The target is 2-amino-4-hydroxy-6-hydroxymethyldihydropteridine pyrophosphokinase from Bacteroidales: MVKILVSLGSNIYSKQNIDRARRMLAYYFPDVVFTQSIITTASDGKYPFPFRNVLAVFHSDLPLDEVIQKLKMIEFAMGRQPRDKDAGKVIIDIDLLQYGDEIVRPDDYERAYVQSLLTQLIS

The starting design is a 76-residue minibinder: MNVTVDELEDIALKLVENGEIDDKIAQFIYQAFSNILYTEKDAKKRLKKMKEYRDKQNPEVKEQANKVIKAMEEAQ

This is the structural model for those sequences.
Amino acid sequence: MVKILVSLGSNIYSKQNIDRARRMLAYYFPDVVFTQSIITTASDGKYPFPFRNVLAVFHSDLPLDEVIQKLKMIEFAMGRQPRDKDAGKVIIDIDLLQYGDEIVRPDDYERAYVQSLLTQLIS
Amino acid sequence: MNVTVDELEDIALKLVENGEIDDKIAQFIYQAFSNILYTEKDAKKRLKKMKEYRDKQNPEVKEQANKVIKAMEEAQ
């Protein structure tokens, strides 16, 4: 089984949407472990509103592309729509950061909030 | 205004569920008010900024923002 690191983010009804995404992840990946949430400001970001962010770790025998497809399916099931980002609205983003030893999103992986939350998952 | 963002979320969603405010308008109000709560720490300034936001809106949005403000005042 491969160890997988993902980030979750939401800037609209973010408590409810992060909780719903946590439940959906746990359904598909029952060994998932979550960090505490953190609030990030959008001062230098793409979006005008603060985000609630969480990291998650789980394991799977699925290849990378199939894990990504499941994460995209969860985002779709939660009602993510193409025009939401035009209005600065992110119901949910679930981004795969690391698959085993491969850092899939190096720019996202190196963000300060990600590095801070990673300390909750190191063991 | 000592209401947390989590309490604001619960208030806004309850008002939508009860049919008192429109969901799309509530989302807009949620984002504006949560930003005020995260960026302004002084309770009096928070309320002032929320009322200033309300007063800039068209009549429908103004009325619904006022319902959210009143519900927040009652919750604290």

The site centres on a target loop, N11, I12 and Y13, which leads into a helix bearing S14, K15 and Q16. Nearby, the target presents I39 and R52 on strands, and F49, P50, G88 and K89 on loops. The binder meets this surface with its first two helices. Every structure and binding effect here comes from a computer model, and none is measured. Each step makes one substitution in the running best, initially the starting design, and is compared with it.

Step 1 is D23->L, in the binder's second helix, where the aspartate only grazes target Y13. Predicted affinity decreases sharply. The model cannot place the variant reliably, and so slight a contact does not explain so large a loss.

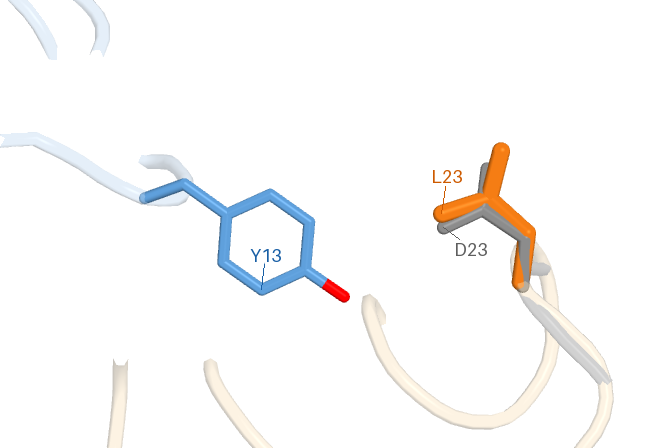
D23->L overlaid on the earlier design's pose, with the old side chain in gray, the new one in orange and target Y13 in blue. Throughout, dashed lines are the polar contacts of just the one model drawn; only those that persist from model to model count as bonds in the text.

Step 2, E9->D, shortens a first-helix glutamate that rests against target Y13 and K15 and hydrogen bonds to the backbone of S14, K15 and Q16. Computed binding goes down steeply, and no dependable pose emerges. Backbone amides at the start of a helix suit a carboxylate, and aspartate probably holds its charge too far back to reach them.

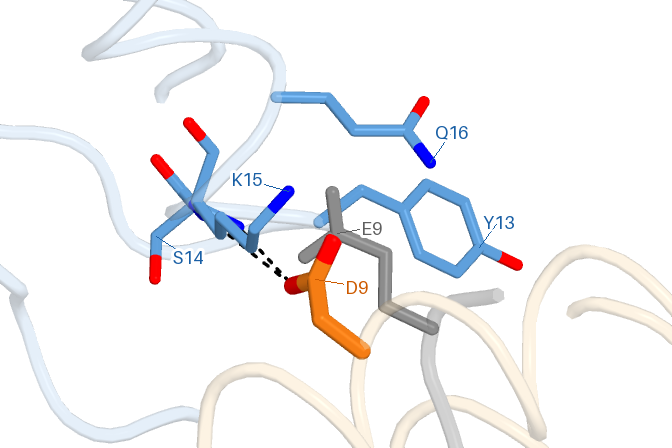
E9->D beside target Y13, S14, K15 and Q16.

In step 3, L13->N replaces a first-helix leucine lying against target Y13 and Q16. The variant underperforms badly in silico. Its placement is uncertain, but a polar amide is likely a poor cover for the tyrosine ring.

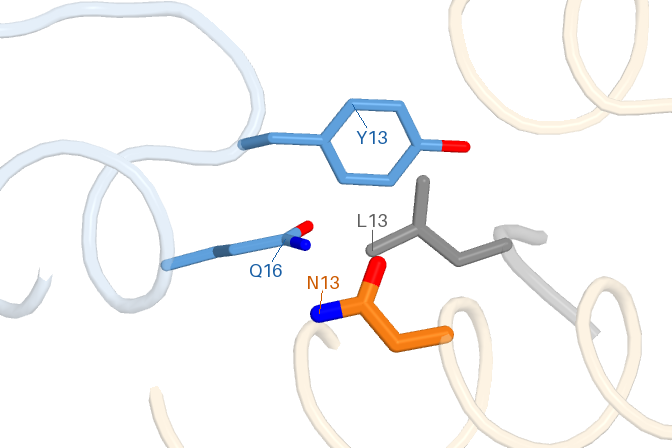
L13->N with target Y13 and Q16.

Step 4 is N35->L, where the binder's second helix touches target P50. Predicted affinity increases, and L35 joins the running best. The leucine contacts both F49 and P50 of the target, a nonpolar pair that plausibly suits a hydrocarbon side chain better than an amide.

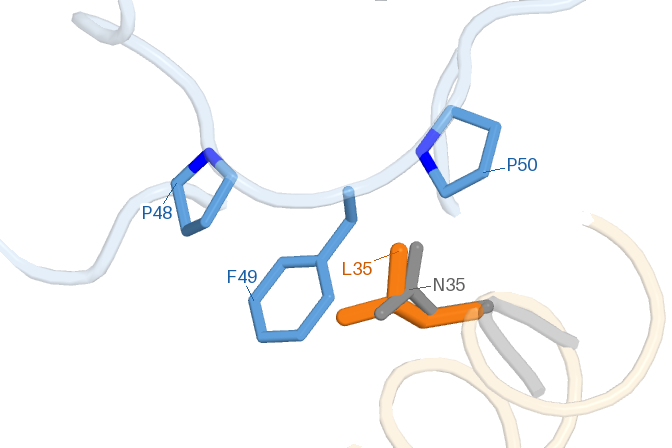
N35->L next to target P48, F49 and P50.

Step 5, L13->E, returns to the leucine that meets target Y13 and Q16. This substitution is expected to hurt greatly, and the model settles on no clear complex. As with asparagine, the likely cost is lost nonpolar packing, here with the added burden of stripping water from a charge.

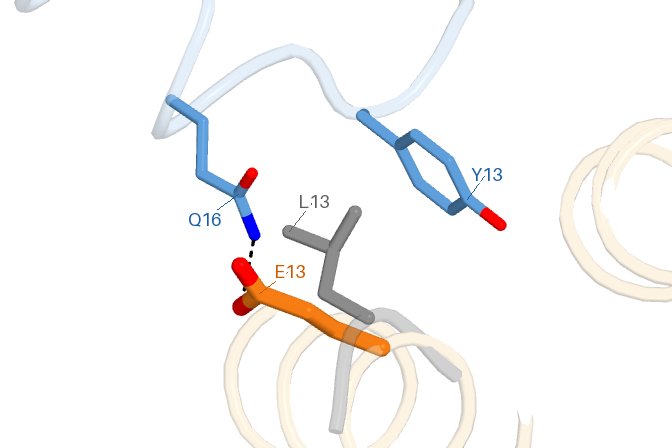
L13->E with target Y13 and Q16.

Step 6 makes Y30->E in the second helix. In the running best, this tyrosine leans on target I12 and Y13 and hydrogen bonds to both the backbone and side chain of S14. Predicted affinity is far lower. There is no trustworthy pose to inspect, but glutamate presumably supplies neither the ring's broad surface nor its distant hydroxyl.

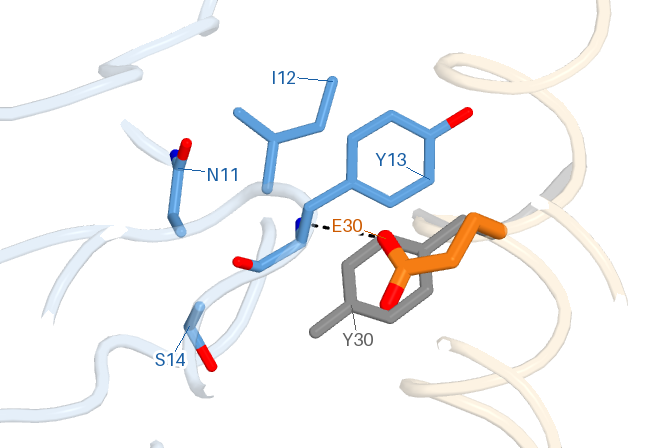
Y30->E among target N11, I12, Y13 and S14.

Step 7, D23->I, puts a branched side chain in place of the aspartate that brushes target Y13. Computed binding falls a long way, leaving the binder's position unresolved. With leucine also disfavored, the aspartate may have a polar or structural role that its contacts here do not reveal.

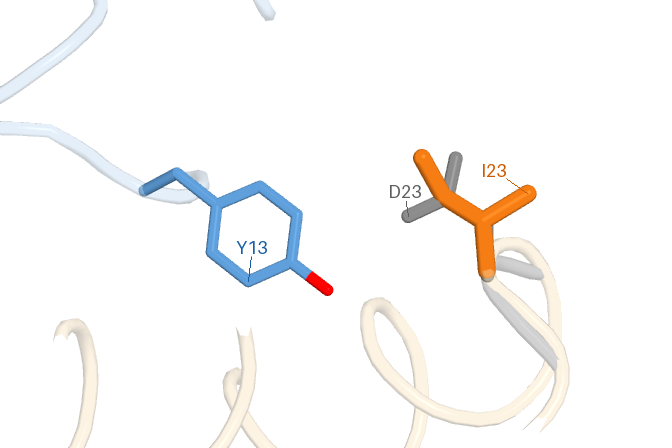
D23->I overlaid on the earlier design's pose, near target Y13.

In step 8, A12->K alters a first-helix alanine that makes only glancing contact with target Y13. Predicted affinity drops heavily, and the variant has no reliable placement. Lysine may be too large for the space, or may disturb the packing between the binder's helices.

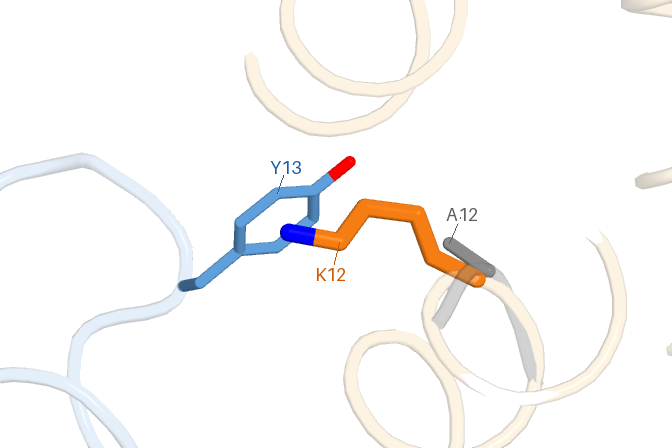
A12->K overlaid on the earlier design's pose, near target Y13.

Step 9 is Q31->H. This second-helix glutamine hydrogen bonds to the backbone and side chain of target N11 and sits against I12 and F49. In silico, the variant underperforms by a wide margin. Histidine keeps the packing and the backbone bond but loses the bond to the N11 side chain. Binder Q27 also loses its backbone hydrogen bond with target Y13, and binder Y30 its bond to the side chain of target S14. The rigid ring seems to unsettle a network that the flexible amide supports.

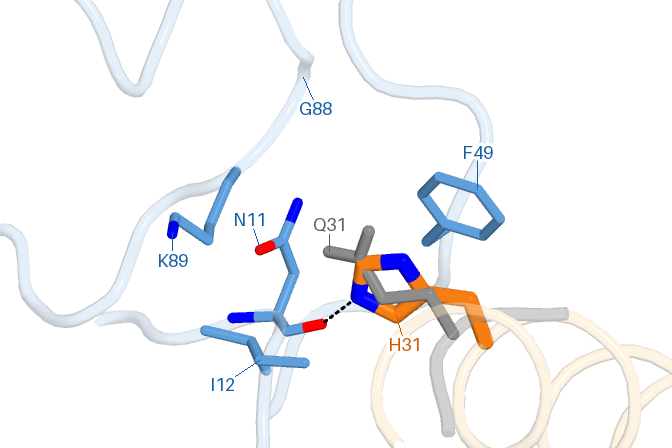
Q31->H with target N11, I12, F49, G88 and K89.

Step 10, Q27->V, changes a second-helix glutamine that lies along target I12 and Y13, makes a backbone hydrogen bond with Y13 and also bonds to K89. Computed binding goes down markedly, with no convincing pose. Valine is probably too short to span these partners, and its side chain cannot hydrogen bond.

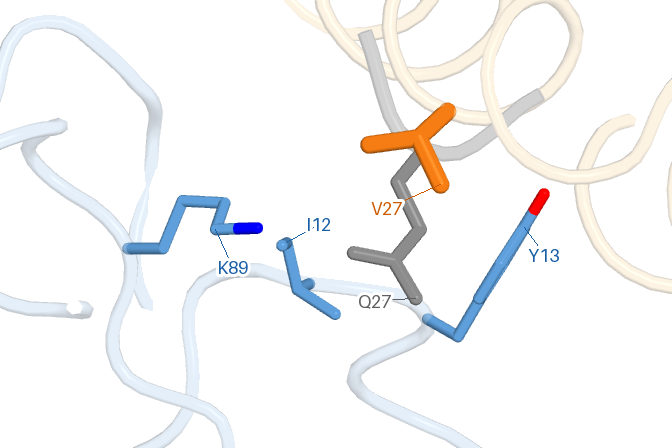
Q27->V beside target I12, Y13 and K89.

In step 11, E9->G removes the side chain that contacts target Y13 and K15 and bonds to the backbone from S14 to Q16. Predicted affinity is lower. Glycine hardly reaches Y13 and Q16. Binder D6 and D10 gain hydrogen bonds with target Q16, but D10 loses its salt bridge to target K15, and binder Q27 and Q31 lose bonds to target Y13 and N11, respectively. The penalty is milder than with aspartate, perhaps because glycine gives up the anchor without leaving a misplaced charge.

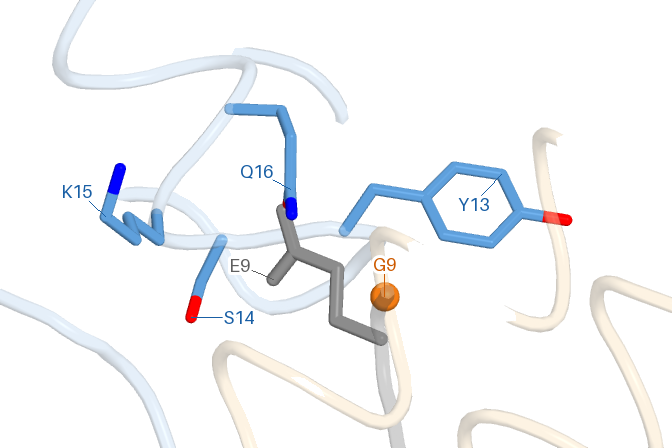
E9->G beside target Y13, S14, K15 and Q16.

Step 12 is Q27->E, at the glutamine spanning target I12, Y13 and K89. Predicted affinity is essentially unchanged, so the running best keeps Q27. Glutamate preserves the packing and backbone bond and forms a salt bridge with K89. That gain may be offset, since binder K24 now sits near the like-charged K89, and binder Y30 and Q31 lose their bonds to the side chains of target S14 and N11.

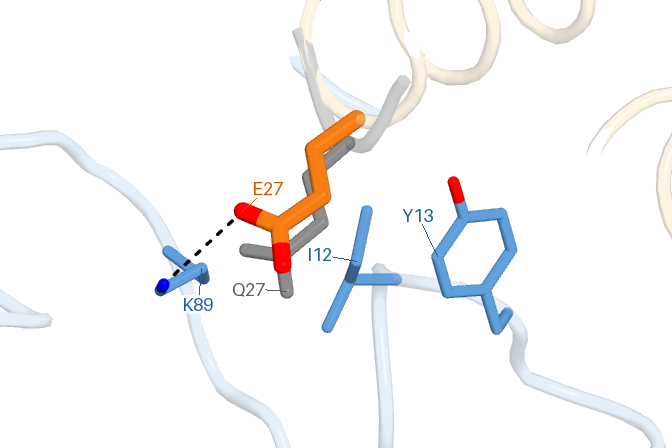
Q27->E beside target I12, Y13 and K89.

Step 13, Y30->L, exchanges the tyrosine that covers target I12 and Y13 and bonds to S14. The change is expected to hurt severely, and the model finds no firm arrangement. Taken with the glutamate result, this suggests that neither polarity nor hydrophobicity alone replaces a ring tipped with a hydroxyl.

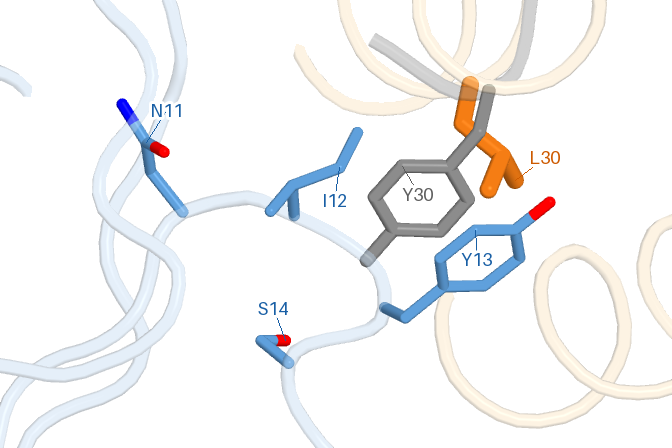
Y30->L among target N11, I12, Y13 and S14.

In step 14, D23->E lengthens the aspartate at the edge of target Y13 while keeping its charge. Predicted affinity is much lower, again without a credible pose. Charge alone is evidently insufficient. The short polar shape of aspartate may matter, though the contacts leave the cause open.

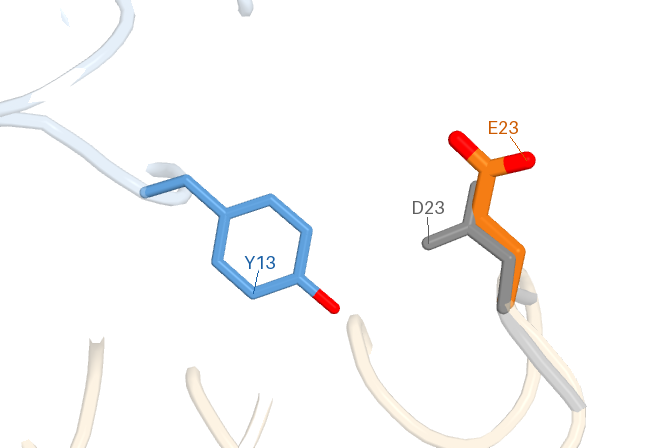
D23->E overlaid on the earlier design's pose, near target Y13.

Step 15 makes Y38->V, at a second-helix tyrosine resting on target I39 and P50. The variant outperforms the running best in silico, and V38 is carried forward with L35. Valine keeps the P50 contact, while binder V5 now meets target I39. The smaller side chain may let the first helix settle closer to the target's strand.

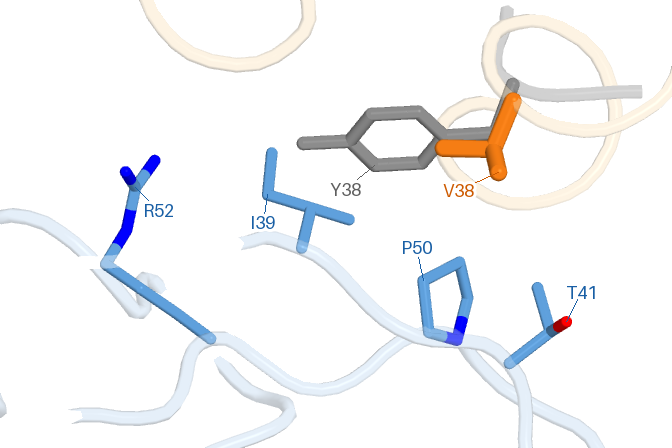
Y38->V with target I39, T41, P50 and R52.

Step 16, Q27->F, places an aromatic ring where glutamine touches target I12 and Y13 and bonds to K89. Computed binding goes down sharply, and the complex is too uncertain to read. Since glutamate is tolerated while valine and phenylalanine are not, the position appears to need a slender side chain with a polar tip.

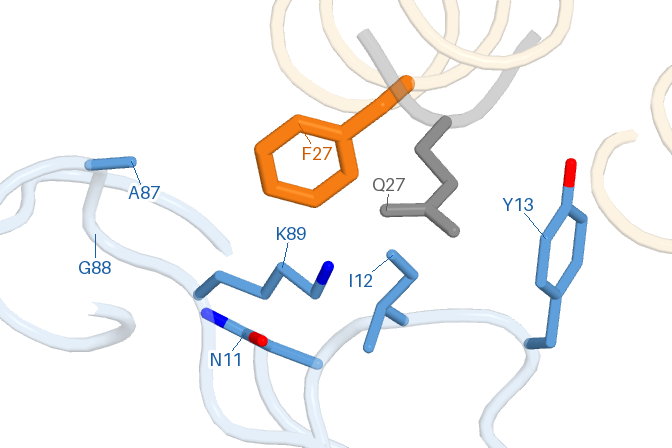
Q27->F among target N11, I12, Y13, A87, G88 and K89.

Step 17 is F28->D, at a second-helix phenylalanine with no consistent target contact. Predicted affinity is higher, and D28 enters the running best. The aspartate forms a salt bridge with target K89. Binder Q31 gains a hydrogen bond to the backbone of target G88, and binder L35 lies against target F49, as it does in step 4. The new charge pair probably helps hold the G88 and K89 loop against the binder.

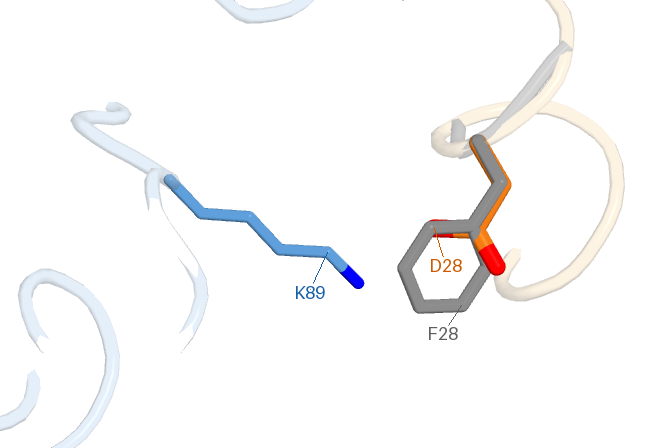
F28->D next to target K89.

The overall best design combines N35->L, Y38->V and F28->D, with a confidently modelled interface and far higher predicted affinity than the start: MNVTVDELEDIALKLVENGEIDDKIAQDIYQAFSLILVTEKDAKKRLKKMKEYRDKQNPEVKEQANKVIKAMEEAQ

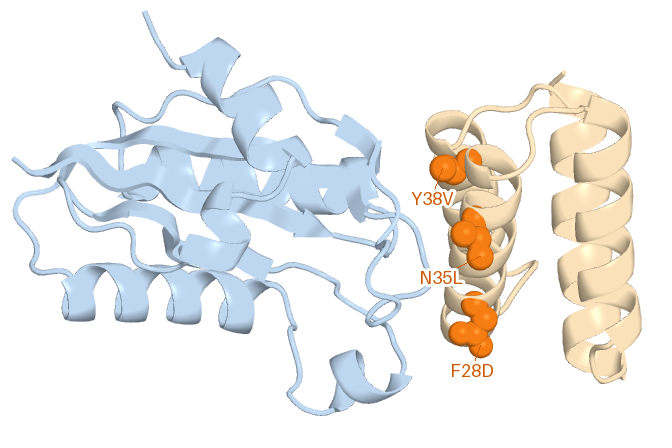
The whole final complex, with the target in pale blue, the binder in pale orange and the side chains from N35->L, Y38->V and F28->D as orange spheres.

For this target, the predictions favor a binder that closely fits the stretch from N11 to Q16. Binder position 9 needs the reach of glutamate to meet the target's backbone, and position 13 a nonpolar side chain such as leucine against target Y13. Binder Y30 and Q31 each combine packing with hydrogen bonds, and position 27 accepts glutamine or glutamate. Around this core, the favored design pairs acids with the target's positive charges: binder D6 with R52, D10 with K15 and D28 with K89. It covers the target's nonpolar I39, F49 and P50 with modest aliphatic side chains, V5, L35 and V38.

The predictions disfavor shortening binder E9, making L13 polar, trading Y30 for glutamate or leucine, putting histidine at 31, and putting valine or phenylalanine at 27. They also warn against treating a light contact as a free position. Binder A12 does not tolerate lysine, and D23, which hydrogen bonds to target Y13 in the final model, is preferred over every replacement tried, even glutamate.